The starting design is an antibody Fv that sits against a mostly helical patch of an HTH merR-type domain-containing protein from Hyphomicrobiales.

Target sequence: MDANTFDALGSSAIPGRSYAAEDVYTIGDLAREFGVTLRALRFYEDKGLLSPRREGLARLYSPSDRERLTVILKGKRLGFTLAEIRALVAAHEGHGGRDLALTRERCMTQLSQLERQRADIDAAIAELRDTADRLAAAA

Starting design: VH: EVQLVQSGAEVKKPGSSVKVSCKASGYTFTNSFMHWVRQAPGQGLEWIGEIDPEDGKTNYNQKFKDRATLTVDKSTSTAYMELSSLRSEDTAVYYCARTPEIDDPKYGFDIWGQGTLVTVSS VL: DIQMTQSPSSVSASVGDRVTITCKASQGINLFLAWYQQKPGKSPKLLIYAAGNLQSGVPSRFSDSGSGTDFTLTISSLQPEDFATYFCQQYFDAPLTFGGGTKVEIK

Backbone model:
């Protein structure tokens, strides 16, 4: 049997490695890759956002679980709460998507909130800069 | 203003239980994990456990698993820590503390309660 | 459990001195380490989180370095209000654990 025939499935067996190592991730693998805590990954499992399978004492995360984690973390970067991310991920999976289920309206609302937060931070920075200059002159 | 205000000091006999309260204000109570930490006189800090205020799920330090019970009352934004079968070694200041985000990937304990002294003496 | 080994247990220093406190984790914790200051009779106060992030309102003379297992807290020029006990804490994995503390005293 030609080895090229079974490789046509898009998978390859490397000598000395198992398919499980290529098809699954440990909790430590995900924590290292995404810069998150082990506590956070167990929390997402408890909330039903990740569904690793168990092999003995180990949690084994699928590529689908890894994709969900990417979506969760994207939602957090955009400033959504975990409750909002849960709802968006659920809606997204109902449509078979690979990303948050965001409408243009939802995006624009979130953008407006982030822009207000940035303006507040800029104002606070300006106030502190003025205060520091005043205190240095009084010294 | 974010605050955690704890119940007053307690004096207890060995074998009894104590329940310490921690009332939160100034933030959405269910958006942050609540943690409990104790400190014996002149000693370091020891984590007791954490609770998710949204659904009441807990994670305990194994040392305390059989004696500690963490609960919340969402309607009053109050967390509780109960420690049973008290011994003299449980004499300590008990703190509640929060993280700013429920899933805790980025922050330490940014707000602490004032502490509750629990004295266990025969 | 991840053990946090903090050293020294105490240091005597004068105002203006540079003080360095070290903290070692028994296994890798990435950057998920916090530093706290505690004065007698008071609650701990967060100084630094996620290795390198200064908490709002904390003076810039406080800094830290490190990742993985080896971390340091530095006070570049000690002030009278800095005489306190300092703790490190990992929050990478439960149980969350603290270092044993370093008491910074007046020389």
């Amino acid at each position: 049997m030609d080895a090229n025939t079974f490789d046509a499935l898009g998978s390859s067996a490397i000598p000395g490695r198992s398919y499980a190592a290529e098809d699954v991730y440990t909790i430590g693998d995900l924590a290292r890759e995404f810069g998150v805590t082990l506590r956070a990954l167990r929390f997402y499992e408890d909330k039903g956002l990740l569904s690793p399978r168990r092999e003995g004492l180990a949690r084994l995360y699928s590529p689908s679980d890894r994709e969900r984690l990417t979506v969760i973390l994207k939602g957090k970067r955009l400033g959504f709460t975990l409750a909002e991310i849960r709802a968006l991920v659920a809606a997204h999976e109902g449509h078979g998507g690979r990303d948050l289920a965001l409408t243009r309206e939802r995006c624009m609302t979130q953008l407006s909130q982030l822009e207000r937060q940035r303006a507040d931070i800029d104002a606070a920075i300006a106030e502190l800069r003025d205060t520091a200059d005043r205190l240095a002159a009084a010294a | 203003e974010v605050q955690l205000v704890q119940s007053g000091a307690e004096v207890k006999k060995p074998g009894s239980s104590v329940k310490v309260s921690c009332k939160a204000s100034g933030y959405t109570f269910t958006n942050s994990f609540m943690h409990w930490v104790r400190q014996a006189p002149g000693q370091g800090l020891e984590w007791i456990g954490e609770i998710d205020p949204e659904d009441g799920k807990t994670n305990y330090n194994q040392k305390f698993k059989d004696r500690a019970t963490l609960t919340v009352d969402k309607s009053t934004s109050t967390a509780y820590m109960e420690l049973s079968s008290l011994r003299s070694e449980d004499t300590a200041v008990y703190y509640c503390a929060r993280t700013p985000e429920i899933d805790d990937p980025k922050y330490g304990f940014d707000i602490w309660g004032q502490g509750t002294l629990v004295t266990v003496s025969s | 459990d991840i053990q946090m080994t903090q050293s020294p247990s105490s240091v005597s220093a004068s105002v203006g001195d540079r003080v360095t406190i070290t903290c070692k984790a028994s296994q890798g914790i990435n950057l998920f380490l916090a530093w706290y200051q505690q004065k007698p009779g008071k609650s701990p106060k967060l100084l630094i989180y996620a290795a390198g992030n200064l908490q709002s309102g904390v003076p810039s003379r406080f800094s830290d370095s490190g990742s993985g297992t080896d971390f340091t807290l530095t006070i570049s020029s000690l002030q009278p209000e800095d005489f306190a006990t300092y703790f490190c804490q990992q929050y990478f994995d439960a149980p969350l654990t603290f270092g044993g503390g370093t008491k910074v005293e007046i020389k």

All structures here are computer models, and every effect on binding is predicted from them rather than measured. Antibody residues carry H: or L: for the heavy or light chain, target residues have no prefix, and numbering is sequential along each chain.

On the light-chain side, L:Phe32 and L:Phe92 cover the target's Gly35–Thr37 loop and neighbouring Ala31 and Leu38, while L:Asp93 pairs with Arg42. Arg39 meets both L:Leu96 and H:Glu50. H:Phe33, H:Ile102 and H:Asp103 gather around Phe43, H:Asp52 and H:Asp55 form salt bridges with Lys47, and H:Lys57 hydrogen-bonds to the backbone of Asp46. Each candidate is made from, and compared with, the best design so far, called the template.

## Candidate 1: L:Asp93→Ser

In CDR-L3, L:Asp93 rests against Leu38 and forms a salt bridge with Arg42. With serine there, computed binding goes down. The candidate cannot be placed reliably on the target, so the lost charge pair is only a likely cause. The template keeps aspartate.

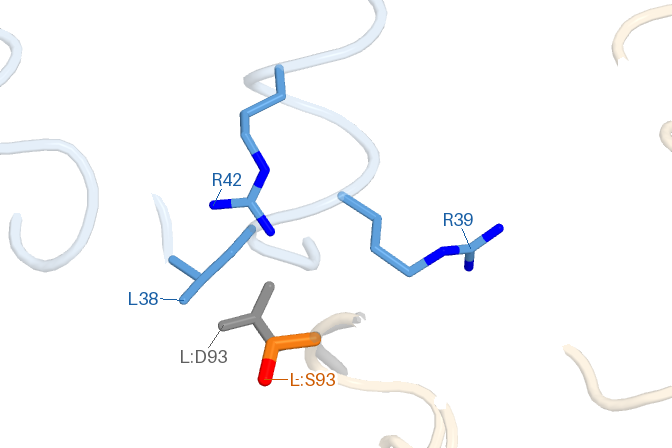
L:Asp93→Ser on the template's pose, with the old side chain gray, the new one orange, and target residues Leu38, Arg39 and Arg42 blue. In every panel, a dashed line is a polar contact in that particular model; some don't hold up in repeat predictions, and the text doesn't count them.

## Candidate 2: L:Phe92→Tyr

Neighbouring L:Phe92 touches Ala31, Thr37 and Leu38, and its backbone hydrogen-bonds to that of Leu38. Tyrosine comes out ahead in the prediction and enters the template. It keeps those contacts and adds a backbone hydrogen bond with Arg39. Since the hydroxyl does not make this bond, it may help indirectly by changing how the loop sits.

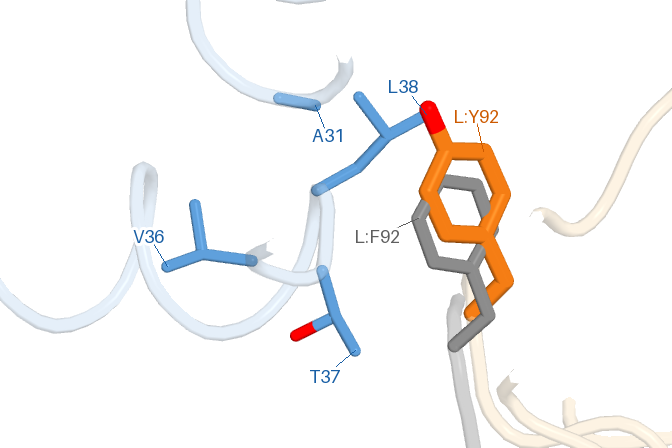
L:Phe92→Tyr beside the target's Ala31, Val36, Thr37 and Leu38.

## Candidate 3: L:Phe32→Lys

The ring of L:Phe32, in CDR-L1, lies across Gly35, Val36 and Thr37. The modelled interaction gets much weaker with lysine, and the mutation is dropped. No dependable pose emerges, but a flexible, charged chain is probably a poor substitute for a flat ring against this loop.

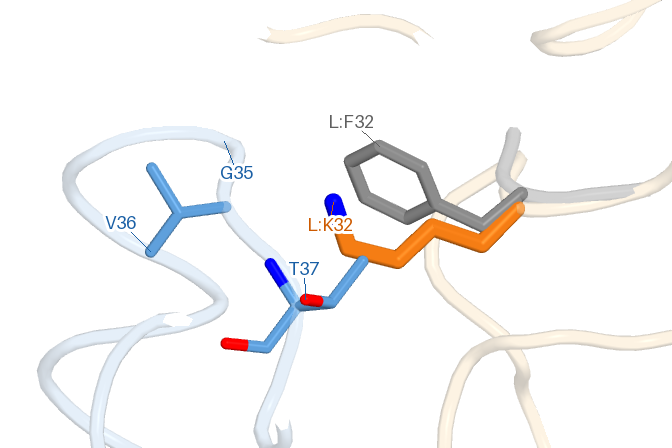
L:Phe32→Lys on the template's pose, with Gly35, Val36 and Thr37.

## Candidate 4: L:Tyr92→Lys

L:Tyr92 contacts Ala31, Thr37 and Leu38, with backbone bonds to Leu38 and Arg39. Lysine comes out far behind in the prediction, so tyrosine stays. The candidate's placement is uncertain. Lysine offers the same backbone groups, which suggests that the ring's packing is what holds this segment in position.

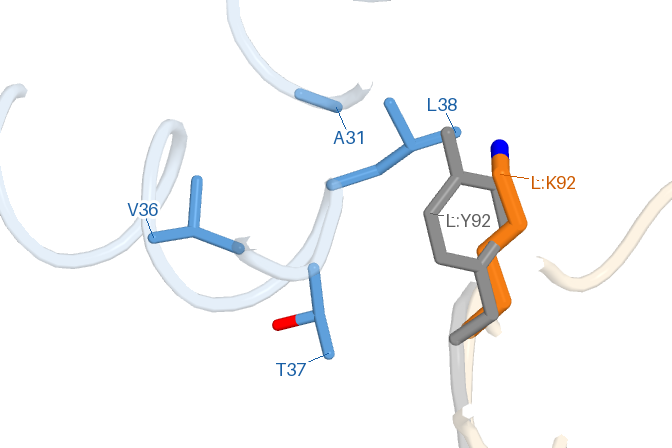
L:Tyr92→Lys on the template's pose, near Ala31, Val36, Thr37 and Leu38.

## Candidate 5: H:Lys57→Asp

In the current template, H:Lys57 of CDR-H2 leans on Asp46. Reversing its charge leaves computed binding about level. The new aspartate sits close to the like-charged Asp46, while H:Ile102 loses touch with Phe43 and L:Leu96 with Arg39. These changes look unfavorable and do not explain the tie. Lysine is retained.

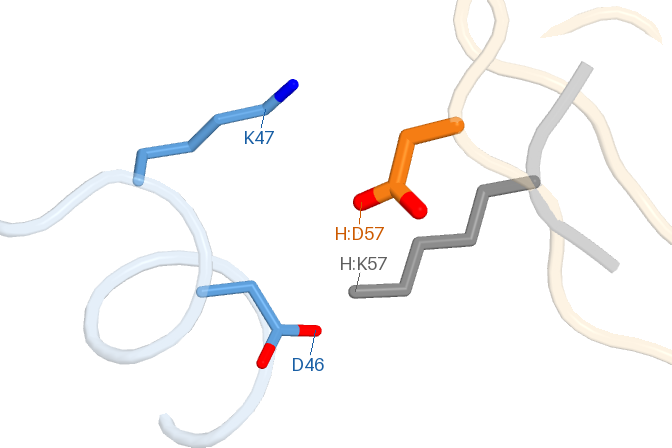
H:Lys57→Asp with the target's Asp46 and Lys47.

## Candidate 6: L:Ala94→Phe

L:Ala94, in CDR-L3, only grazes Arg39 and Arg42. With phenylalanine, the modelled interaction is about as strong as before, and the template is unchanged. The ring settles against Arg39, but H:Ile102 loses its contact with Phe43, so gain and loss may cancel.

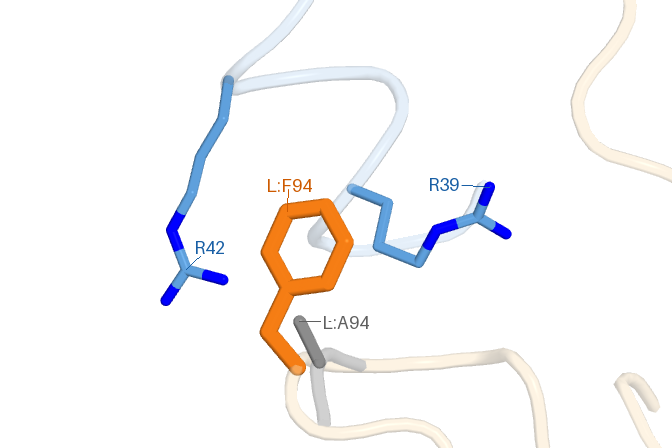
L:Ala94→Phe next to Arg39 and Arg42.

## Candidate 7: H:Glu50→Leu

H:Glu50, in CDR-H2, forms a salt bridge with Arg39. The leucine candidate comes out behind in the prediction and is set aside. Leucine finds no consistent contact with the target, and the antibody takes a different pose, suggesting that the charge pair helps orient it.

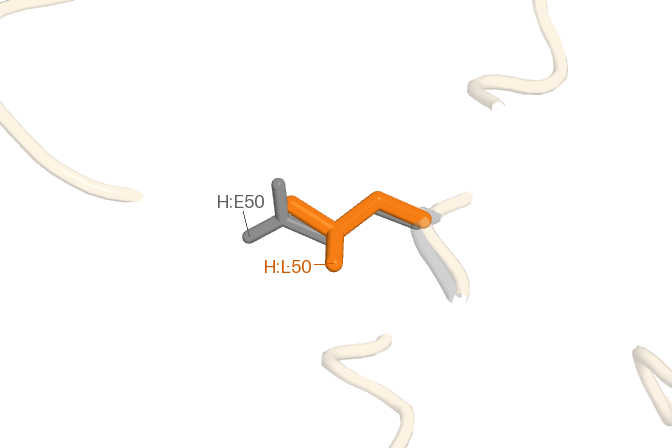
H:Glu50→Leu with the template laid onto the new pose and no target residue close enough to draw.

## Candidate 8: L:Ala94→Asp

This mutation puts an acid where alanine just brushes Arg39 and Arg42. Computed binding goes up, and the candidate becomes the template. L:Asp94 lies against Arg39 and forms salt bridges with both arginines. Phenylalanine also reaches Arg39 but brings no net benefit, so complementary charge is the likely source of the gain.

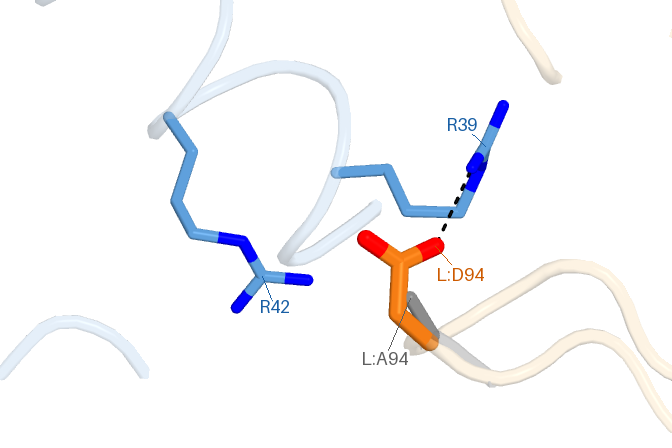
L:Ala94→Asp with the target's Arg39 and Arg42.

## Candidate 9: L:Phe32→Thr

L:Phe32 still spans Gly35, Val36 and Thr37. With threonine, the modelled interaction gets weaker. Only the Thr37 contact survives, apparently because the small side chain cannot cover the loop. Phenylalanine stays.

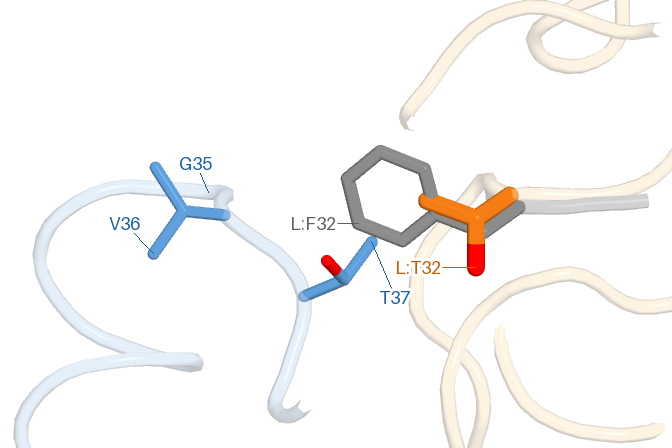
L:Phe32→Thr beside Gly35, Val36 and Thr37.

## Candidate 10: H:Ile102→Pro

In CDR-H3, H:Ile102 rests on Phe43. Proline comes out ahead in the prediction and is carried forward. It touches Arg39 as well as Phe43, and neighbouring H:Glu101 now reaches Phe43 too. Proline's compact ring restricts the backbone, which may favor a loop shape that fits this helix more closely.

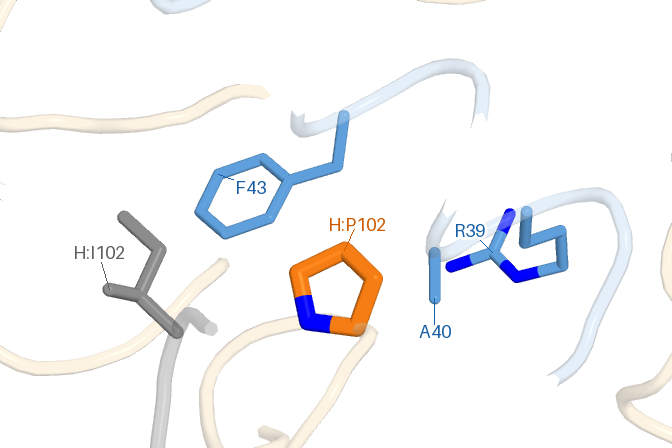
H:Ile102→Pro near Arg39, Ala40 and Phe43, with the earlier design laid onto the new pose.

## Candidate 11: H:Glu50→Arg

Arginine replaces the glutamate that pairs with Arg39. Computed binding goes down sharply, and the template keeps H:Glu50. There is no trustworthy pose to inspect. Arginine would both remove the salt bridge and repel Arg39, plausibly making it costlier than neutral leucine.

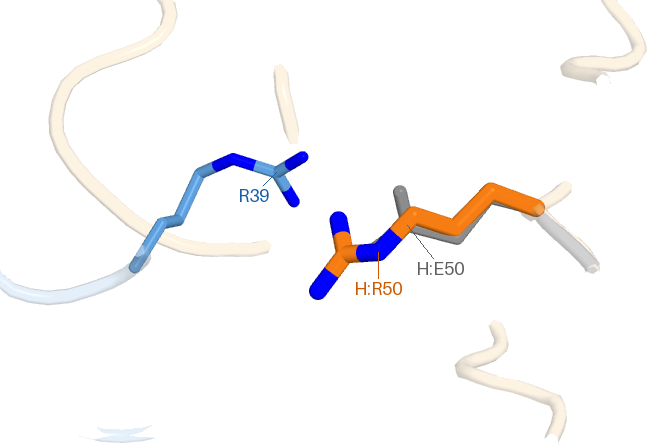
H:Glu50→Arg on the template's pose, with Arg39.

## Candidate 12: H:Pro102→Phe

H:Pro102 sits against Arg39 and Phe43. Phenylalanine makes the modelled interaction weaker, so proline remains. The new ring touches Ala40 and Phe43, but H:Glu101 leaves Phe43, and the hydrogen bonds from H:Asp103 to Tyr44 and H:Tyr107 to Arg39 disappear. Extra bulk or a freer backbone probably unsettles the rest of CDR-H3.

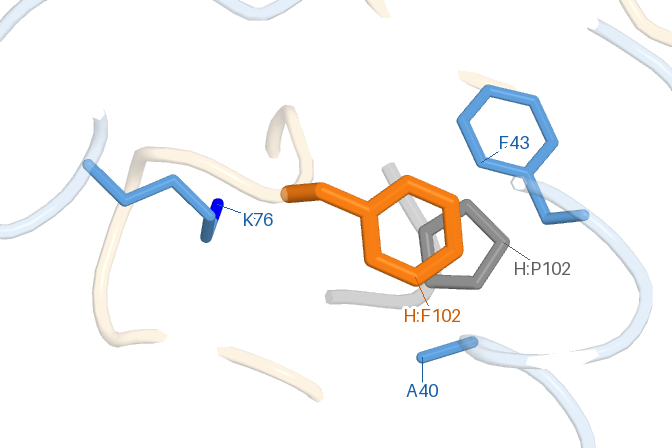
H:Pro102→Phe near Ala40, Phe43 and Lys76, with the template laid onto the new pose.

## Candidate 13: H:Asn59→Glu

H:Asn59, in CDR-H2, has only glancing contact with Arg39. Glutamate comes out roughly even in the prediction and is not adopted. It makes no lasting contact with the target, suggesting that an acid has to be well placed to benefit from a nearby arginine.

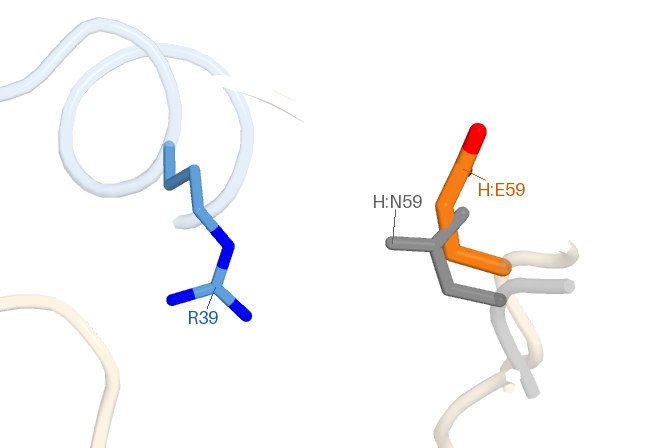
H:Asn59→Glu with the target's Arg39.

## Candidate 14: H:Asp103→Ser

H:Asp103, in CDR-H3, touches Phe43 and Tyr44, hydrogen-bonds to Tyr44 and, in this template, pairs with Lys76. Computed binding holds about steady with serine, and aspartate stays. Serine contacts Ala40 and Tyr44 and hydrogen-bonds to Tyr44 and Lys76, while H:Glu101 takes over the salt bridge to Lys76. The rearranged polar network seems to compensate.

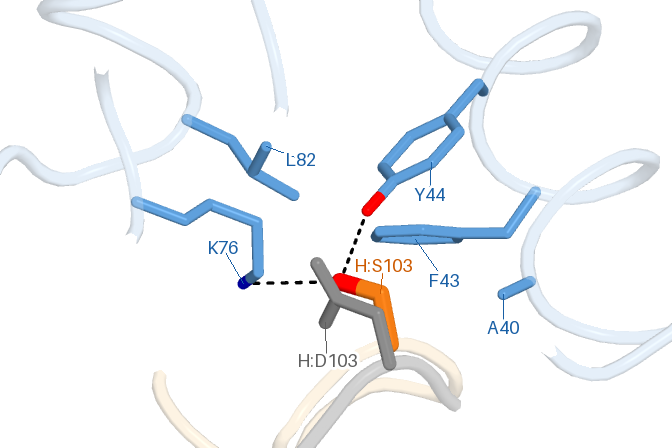
H:Asp103→Ser among Ala40, Phe43, Tyr44, Lys76 and Leu82.

## Candidate 15: H:Asp103→Tyr

A large aromatic residue replaces the same aspartate, which engages Phe43, Tyr44 and Lys76. This candidate falls behind in the prediction and is dropped. Tyrosine touches only Phe43, and the pose shifts: H:Glu101 and H:Pro102 come off Phe43, and H:Lys57 loses a salt bridge with Asp46. The ring is probably too large for the site.

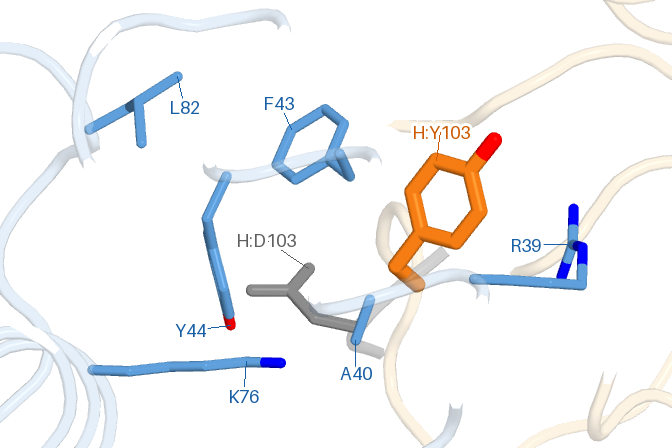
H:Asp103→Tyr with Arg39, Ala40, Phe43, Tyr44, Lys76 and Leu82.

## Candidate 16: H:Asp103→Val

Valine puts a small nonpolar group where aspartate bonds to Tyr44 and Lys76. The modelled interaction gets weaker, and the template stands. Valine fits against Ala40, Phe43 and Tyr44, but its side chain cannot hydrogen-bond. H:Glu101 trades Phe43 for a salt bridge with Lys76, and H:Lys57 loses its bridge to Asp46. Given that serine is tolerated, the missing hydrogen bonding is a likely cause.

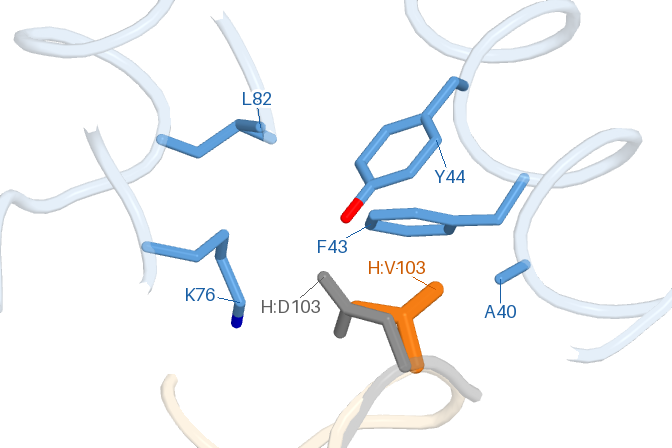
H:Asp103→Val among Ala40, Phe43, Tyr44, Lys76 and Leu82.

## The resulting design

The best design of the series is candidate 10, which carries L:Phe92→Tyr, L:Ala94→Asp and H:Ile102→Pro. It comes out far ahead of the start in the prediction, and its interface is modelled with confidence.

Final design: VH: EVQLVQSGAEVKKPGSSVKVSCKASGYTFTNSFMHWVRQAPGQGLEWIGEIDPEDGKTNYNQKFKDRATLTVDKSTSTAYMELSSLRSEDTAVYYCARTPEPDDPKYGFDIWGQGTLVTVSS VL: DIQMTQSPSSVSASVGDRVTITCKASQGINLFLAWYQQKPGKSPKLLIYAAGNLQSGVPSRFSDSGSGTDFTLTISSLQPEDFATYFCQQYYDDPLTFGGGTKVEIK

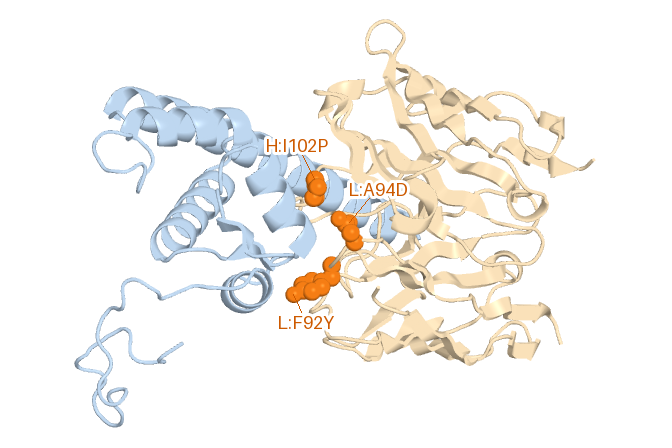
The whole final complex, with the target pale blue, the antibody pale orange, and side chains that differ from the start as orange spheres.

## What this target wants

The predictions favor acids placed directly against the target's arginines: H:Glu50 at Arg39, L:Asp93 at Arg42, and L:Asp94 at both. H:Asp52 and H:Asp55 similarly meet Lys47, though neither is varied here. Over the Gly35–Thr37 loop and Leu38, the models prefer aromatic rings, with phenylalanine at L:32 and tyrosine at L:92.

Around Phe43 and Tyr44, where the unchanged H:Phe33 also sits, they favor a compact proline at H:102 and a small hydrogen-bonding residue, aspartate or serine, at H:103. H:57 and H:59 each tolerate the one acid tried, without predicted gain.

The changes to avoid most are positive charges at H:50, L:32 and L:92, which cause the largest drops in computed binding. The predictions also disfavor neutralizing H:Glu50 or L:Asp93, shrinking L:Phe32, putting a bulky ring at H:102 or H:103, and making H:103 nonpolar.